# Side-chain swaps in a nanobody against an FYR N-terminal domain-containing protein

The target was an FYR N-terminal domain-containing protein from Mucorineae: MDRTVVYDRPAFHNQRYIYPVGYKVKKWYRSMVDPKSDTQYICEILDGGQEPIFRLEADDNPGDVYLGPTPTTVWTIAVRRAFAIRNMDYGHNPVGPDFFGLRKNTIAKMIQDLPNANKCKNYIWQTFKIGTTGKTARGKIFRSEDEKEMN

The starting nanobody, numbered sequentially along its chain, was: QVQLQESGGGSVQAGGSLKLSCAASGRTLRIVRMGWFRQAPGQDREFVATILIDGTTKYADSVKGRFTISRDNAKNTGYLQMNSLKPEDTAVYYCAANTLSVVVTGDDFDYWGQGTQVTVSS

Co-folded model of the target and the binder:
Amino acid sequence: MDRTVVYDRPAFHNQRYIYPVGYKVKKWYRSMVDPKSDTQYICEILDGGQEPIFRLEADDNPGDVYLGPTPTTVWTIAVRRAFAIRNMDYGHNPVGPDFFGLRKNTIAKMIQDLPNANKCKNYIWQTFKIGTTGKTARGKIFRSEDEKEMN
Amino acid sequence: QVQLQESGGGSVQAGGSLKLSCAASGRTLRIVRMGWFRQAPGQDREFVATILIDGTTKYADSVKGRFTISRDNAKNTGYLQMNSLKPEDTAVYYCAANTLSVVVTGDDFDYWGQGTQVTVSS
């Protein structure tokens, strides 16, 4: 699956995140349709022209696709629906970039390794610790745990 | 504000084909979903097809295999290719669309066209 950095349109990154078109991850979370279940949510970033589009679809509710201007707006709806069927109120908005996996160091490193990532002029480059598994580095350790493998 | 204008309607014999177009115009356009609906006399408006900006499509069972929805994102134009037309396809066909100003969910469309008549004779 090809992930494309859009560096020539400023809405496709900010100081903390790059939003590659074709980015896709799955996240386990509470179901919006069955109060006793979790399901996988497909989180995807699409090319909306001047801005990215954040796409969310639950595996157990196929065809009910959420499209929004930020990862937080789409996840806010999903979280509130999941809590509503359990007769609960979710009092805070979710941290959408976290729910999209964008805050994971392994994913951030992978995105920075994409072609043209260094051309995102407002993005503040992050330095990651690199593990010593098969590589010569300054003795630094890459993050050792990631329950969900990207790719 | 987005405005939608359908074209391509008309009369055709059963078994024939028509291609509908829906041209979107407005300020800043990012049409994230386009859809086609139809309404026959005395009937409720019914879903025909949708296409998302990523090319994902959905069709009503009554048109699968005969109708193809497509879009040209550069022109902000949607299309409905209708093949193997039947008299029961006779209806006013409406284009519908969403922009990204709010989260798009379900069958809730923000903008609607005026409709174009399709008549299929036996």

All structures and outcomes here were predicted by computation, and none was tested experimentally.

## Step 1: V103→I

Computed binding went down with the CDR3 swap V103→I. The valine had rested against the target's helical residues T73 and I77. Isoleucine added only one carbon, but the variant could not be placed reliably, so its contacts offered no explanation.

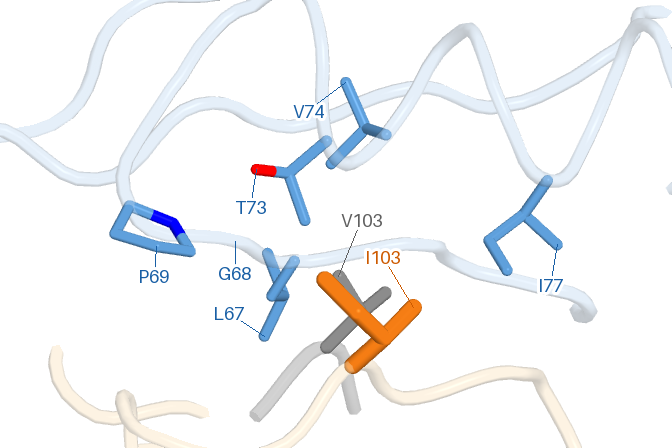
V103→I near target L67, T73 and I77, with the old side chain gray, the new one orange and target residues blue. Here and below, any dashes link polar atoms that lie close in one sampled model; the discussion ignores those that don't recur across predictions.

## Step 2: R30→S/V104→A/T105→P

R30→S/V104→A/T105→P sent computed binding up, and all three swaps entered the parent sequence. Serine merely grazed target G48, to which arginine had hydrogen-bonded. Alanine settled against target Y66, and proline extended threonine's Y66 contact to D64 and V65. The backbone hydrogen bond with target L67 passed from binder residue 104 to V103, while binder L52 reached L67 and K58 formed a salt bridge with target D64. CDR3 may have reseated itself, though no single swap could be credited.

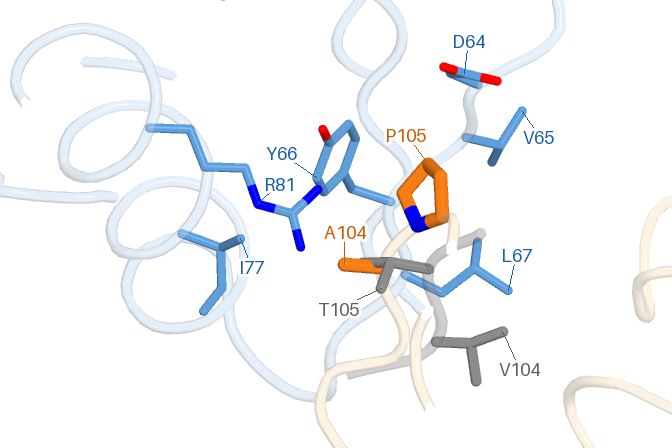
V104→A and T105→P beside target D64, V65, Y66 and L67.

## Step 3: P105→Y

With P105→Y, computed binding went down sharply. Proline had lain along target D64, V65 and Y66, whereas the tyrosine variant had no dependable placement. The site probably suited proline's compact ring, its restraint on the backbone, or both.

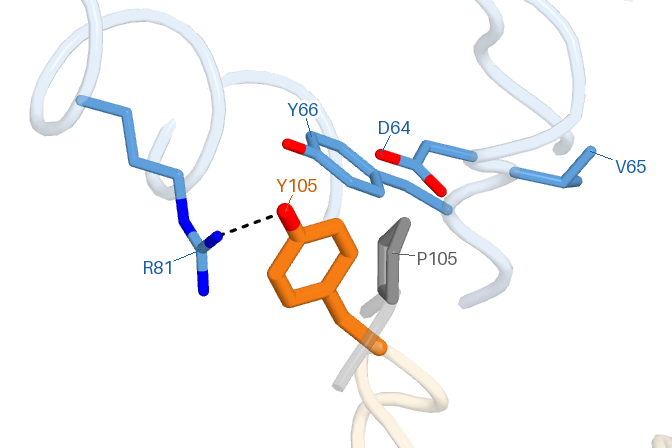
P105→Y beside target D64, V65, Y66 and R81.

## Step 4: I53→F/L100→I/S101→M

I53→F/L100→I/S101→M drove computed binding far down. Binder I53 had met the target's own I53, L100 had covered target E51, I53 and P69, and S101 had skimmed target L67 to P69. Added bulk or altered branching may have spoiled this fit, but the modelled complex was too uncertain to tell.

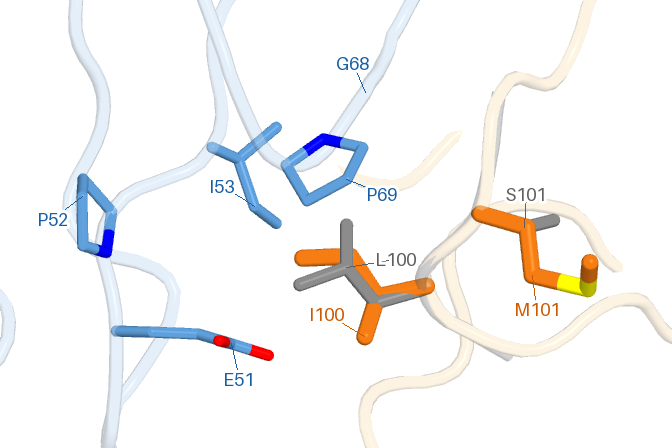
L100→I and S101→M near target E51, I53, G68 and P69.

## Step 5: V32→A/D54→V

After V32→A/D54→V, computed binding went down steeply, and no clear binding arrangement emerged. V32 had touched target I53 and L67, and D54 had formed a salt bridge with target R55. Shrinking a hydrophobic contact and removing a complementary charge could both have contributed.

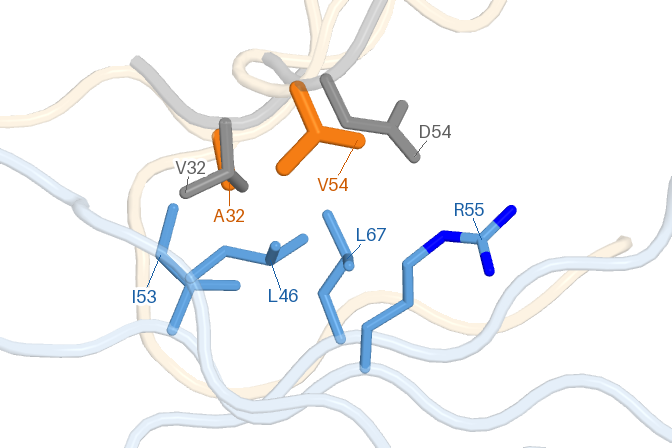
V32→A and D54→V with target L46, I53, R55 and L67.

## Step 6: I53→L/S101→T

The pair I53→L/S101→T took computed binding down a long way. Binder I53 had leaned on target I53, with S101 at the fringe of target L67, G68 and P69. The variant's position was unresolved. Since both swaps preserved chemical character, shape probably mattered at one site or both.

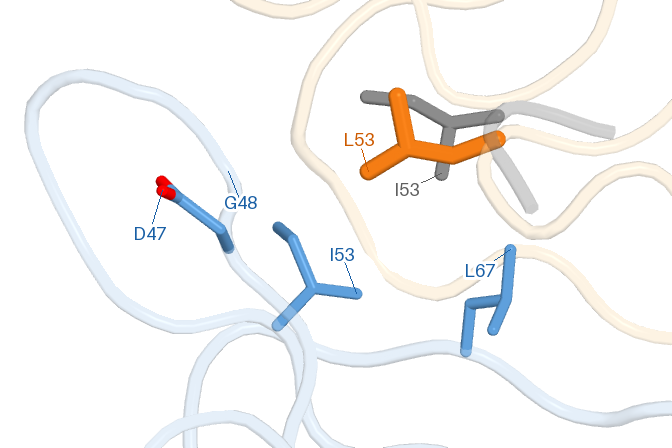
Binder I53→L near target D47, G48, I53 and L67.

## Step 7: D54→H

Computed binding went down on swapping D54→H in CDR2. Histidine lay against target L46 and D47 and hydrogen-bonded to the D47 backbone, but the salt bridge with target R55 was gone. The new contacts apparently did not repay the lost charge pairing.

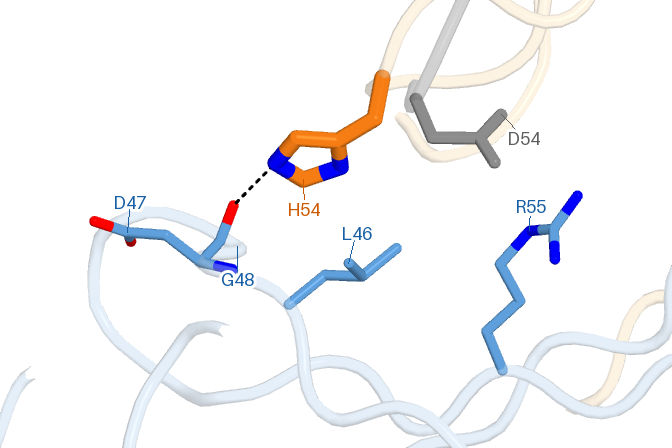
D54→H among target L46, D47, G48 and R55.

## Step 8: L29→S

L29→S in CDR1 moved computed binding up and joined the parent sequence. Leucine had made no lasting target contact, and serine only brushed target E51, while binder L100 gained a contact with target G68. The benefit may have been indirect, through the way the loops sat.

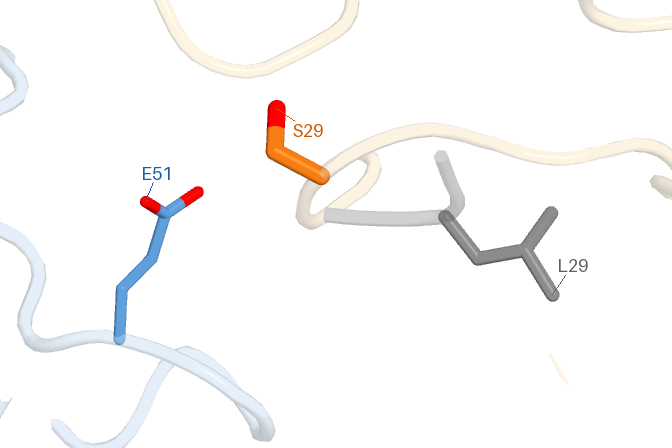
L29→S near target E51, with the old binder laid onto the new pose.

## Step 9: S30→R/L52→R

With S30→R/L52→R, computed binding went far down and the nanobody's placement became uncertain. S30 had hydrogen-bonded to the backbone of target G48, and L52 had rested on target V65 and L67. Because the starting design had accommodated R30, the likelier cause was the charge introduced at 52 against hydrophobic side chains.

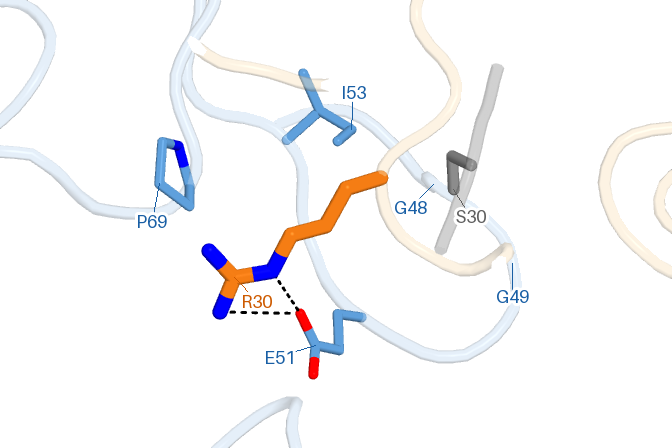
S30→R near target G48, G49 and E51.

## Step 10: V32→A

On its own, V32→A brought computed binding down. Alanine scarcely reached target L67, on which valine had sat. Binder V102 also lost target T73, although D54 gained target L46. Valine's extra methyl groups seemed to fill useful space. The steeper fall in step 5 suggested an added cost from D54→V, though the parent sequence had since changed.

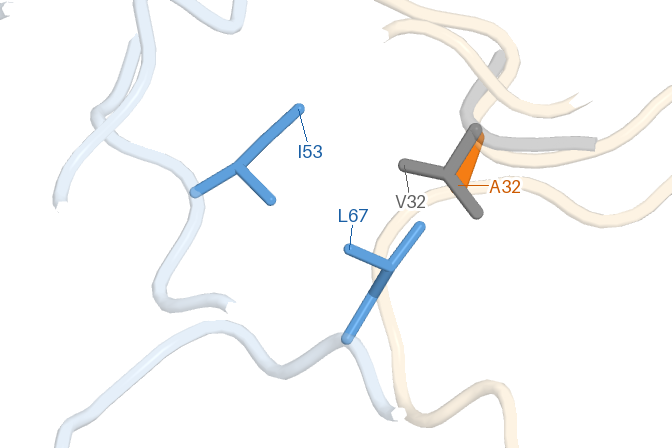
V32→A facing target I53 and L67.

## Step 11: S29→N/S30→G

Following S29→N/S30→G, computed binding went down. Asparagine met target Q50 in place of serine's faint contact with E51, but glycine lost the hydrogen bond to target G48. That loss, or a more flexible CDR1, may have outweighed the new contact.

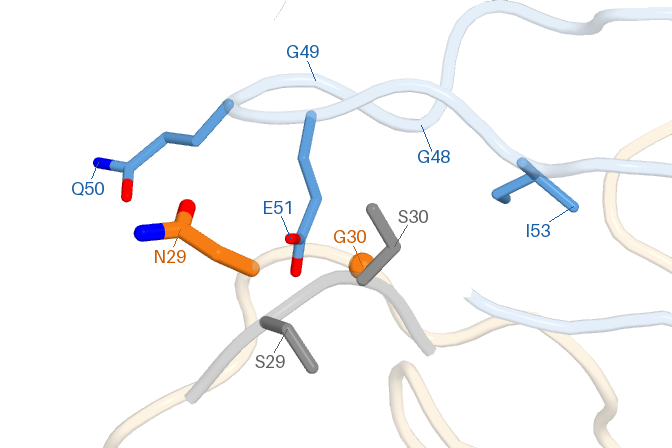
S29→N and S30→G along target G48, G49, Q50 and E51.

## Step 12: P105→R

P105→R pushed computed binding down heavily. Proline's fit against target D64, V65 and Y66 gave way to an ill-defined complex. Although arginine might have paired with D64, it fared like tyrosine, again suggesting a need for a compact, constrained residue.

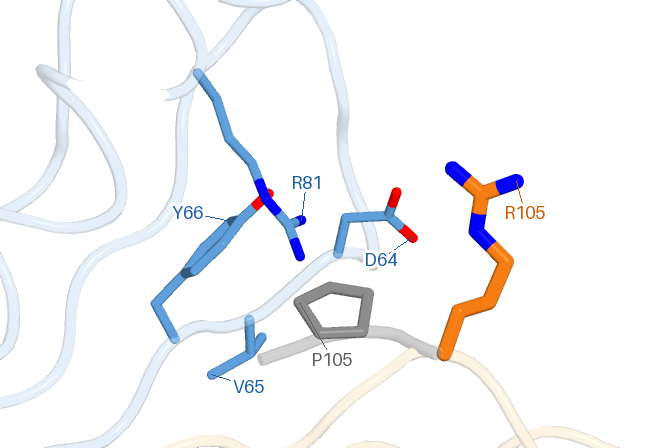
P105→R near target D64, Y66 and R81, with the variant laid onto the earlier design's pose.

## Step 13: V103→I/D107→V

Computed binding went up sharply with V103→I/D107→V, and both swaps passed into the parent sequence. Isoleucine kept the backbone hydrogen bond with target L67 and added packing against it. Residue 107 only grazed target R81 before and after, so contacts did not explain its role. Binder L52 lost target L67, and P105 lost target V65.

In step 1, residue 103 had started out against the target helix. Its later pairing with L67 may have made isoleucine useful, although D107→V could also have supplied the gain.

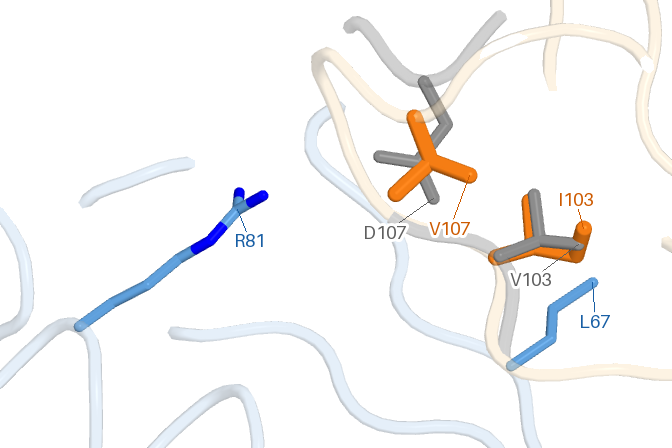
V103→I and D107→V with target L67 and R81.

## Step 14: L100→F/P105→I

L100→F/P105→I sent computed binding steeply down, leaving no trustworthy model of the complex. L100 had spanned target E51, I53, G68 and P69. P105 had touched target D64 and Y66, with its backbone hydrogen-bonded to target R81. Losing proline had been costly before, so phenylalanine's share remained unknown.

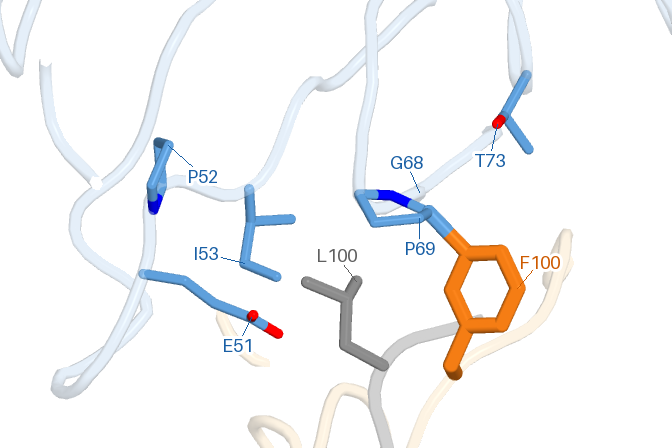
L100→F among target E51, I53, G68 and P69.

## Step 15: I103→V/P105→L

Under I103→V/P105→L, computed binding went down markedly. Residue 103 lost its hydrogen bond and packing with target L67 and just skimmed T73, while leucine held none of proline's contacts. Binder V32, T56 and V102 also lost contacts, though L52 regained target L67. Such scattered changes suggested that the whole interface had shifted.

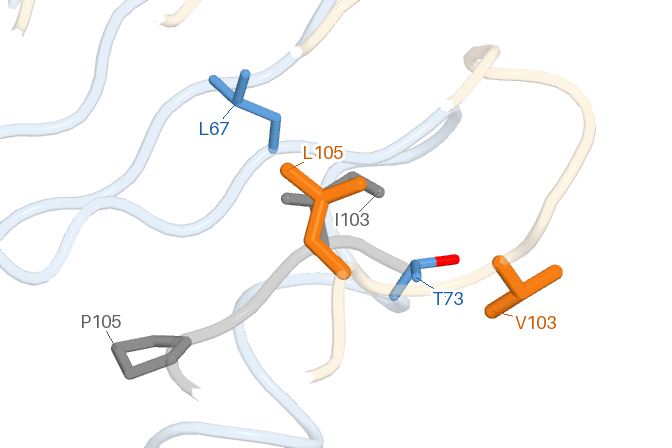
I103→V and P105→L with target L67 and T73, the old binder laid onto the new pose.

## Step 16: V32→K/I53→F

V32→K/I53→F brought computed binding far down. Lysine kept valine's contact with target I53 but traded L67 for a hydrogen bond to the G48 backbone. Phenylalanine reached beyond target I53 to L46 and L67. Meanwhile, binder D54 lost its packing against target R55, and L100 lost target E51 and I53. The larger side chains may have made their contacts at their neighbours' expense.

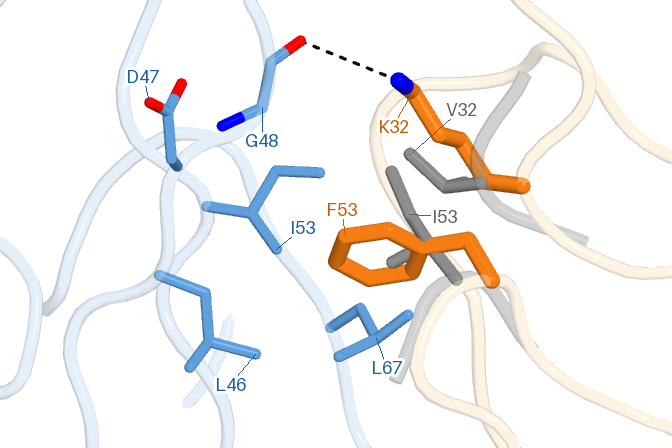
Binder V32→K and I53→F near target L46, G48, I53 and L67.

## What the predictions favored

The best design came from step 13 and carried L29→S/R30→S/V103→I/V104→A/T105→P/D107→V. Its interface was confidently modelled, and its computed binding stood far above that of the start.

Its sequence was: QVQLQESGGGSVQAGGSLKLSCAASGRTSSIVRMGWFRQAPGQDREFVATILIDGTTKYADSVKGRFTISRDNAKNTGYLQMNSLKPEDTAVYYCAANTLSVIAPGVDFDYWGQGTQVTVSS

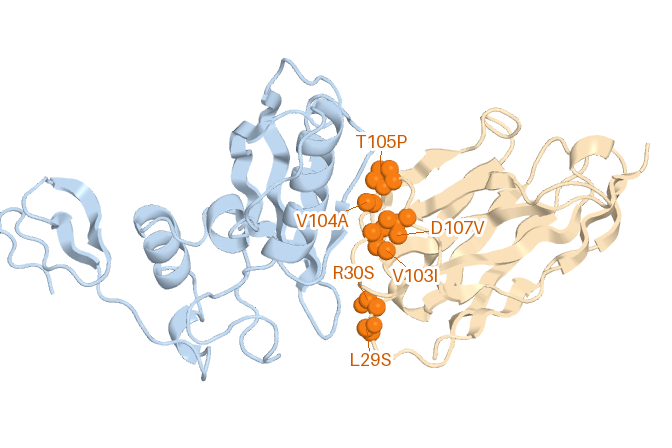
The final complex, with the target pale blue, the binder pale orange and side chains that differ from the start as orange spheres.

The predictions favored medium-sized aliphatic side chains over the target's hydrophobic surface: binder V32, I53 and L100 around target I53, L52 on target V65, and V102 on target T73 and I77. Further along CDR3, they favored I103 pairing backbones with target L67, a small A104 against target Y66, and especially proline at 105.

Around this core, the preferred polar contacts were a hydrogen bond from binder S30 to target G48 and salt bridges from binder D54 to target R55 and binder K58 to target D64. Serine was preferred to leucine at binder position 29.

The changes to avoid, by these predictions, were replacing P105, removing the negative charge at 54 and shrinking V32. Bulkier, differently branched or positively charged residues at binder positions 32, 52, 53 and 100 also fared poorly, though they were tried only alongside other swaps.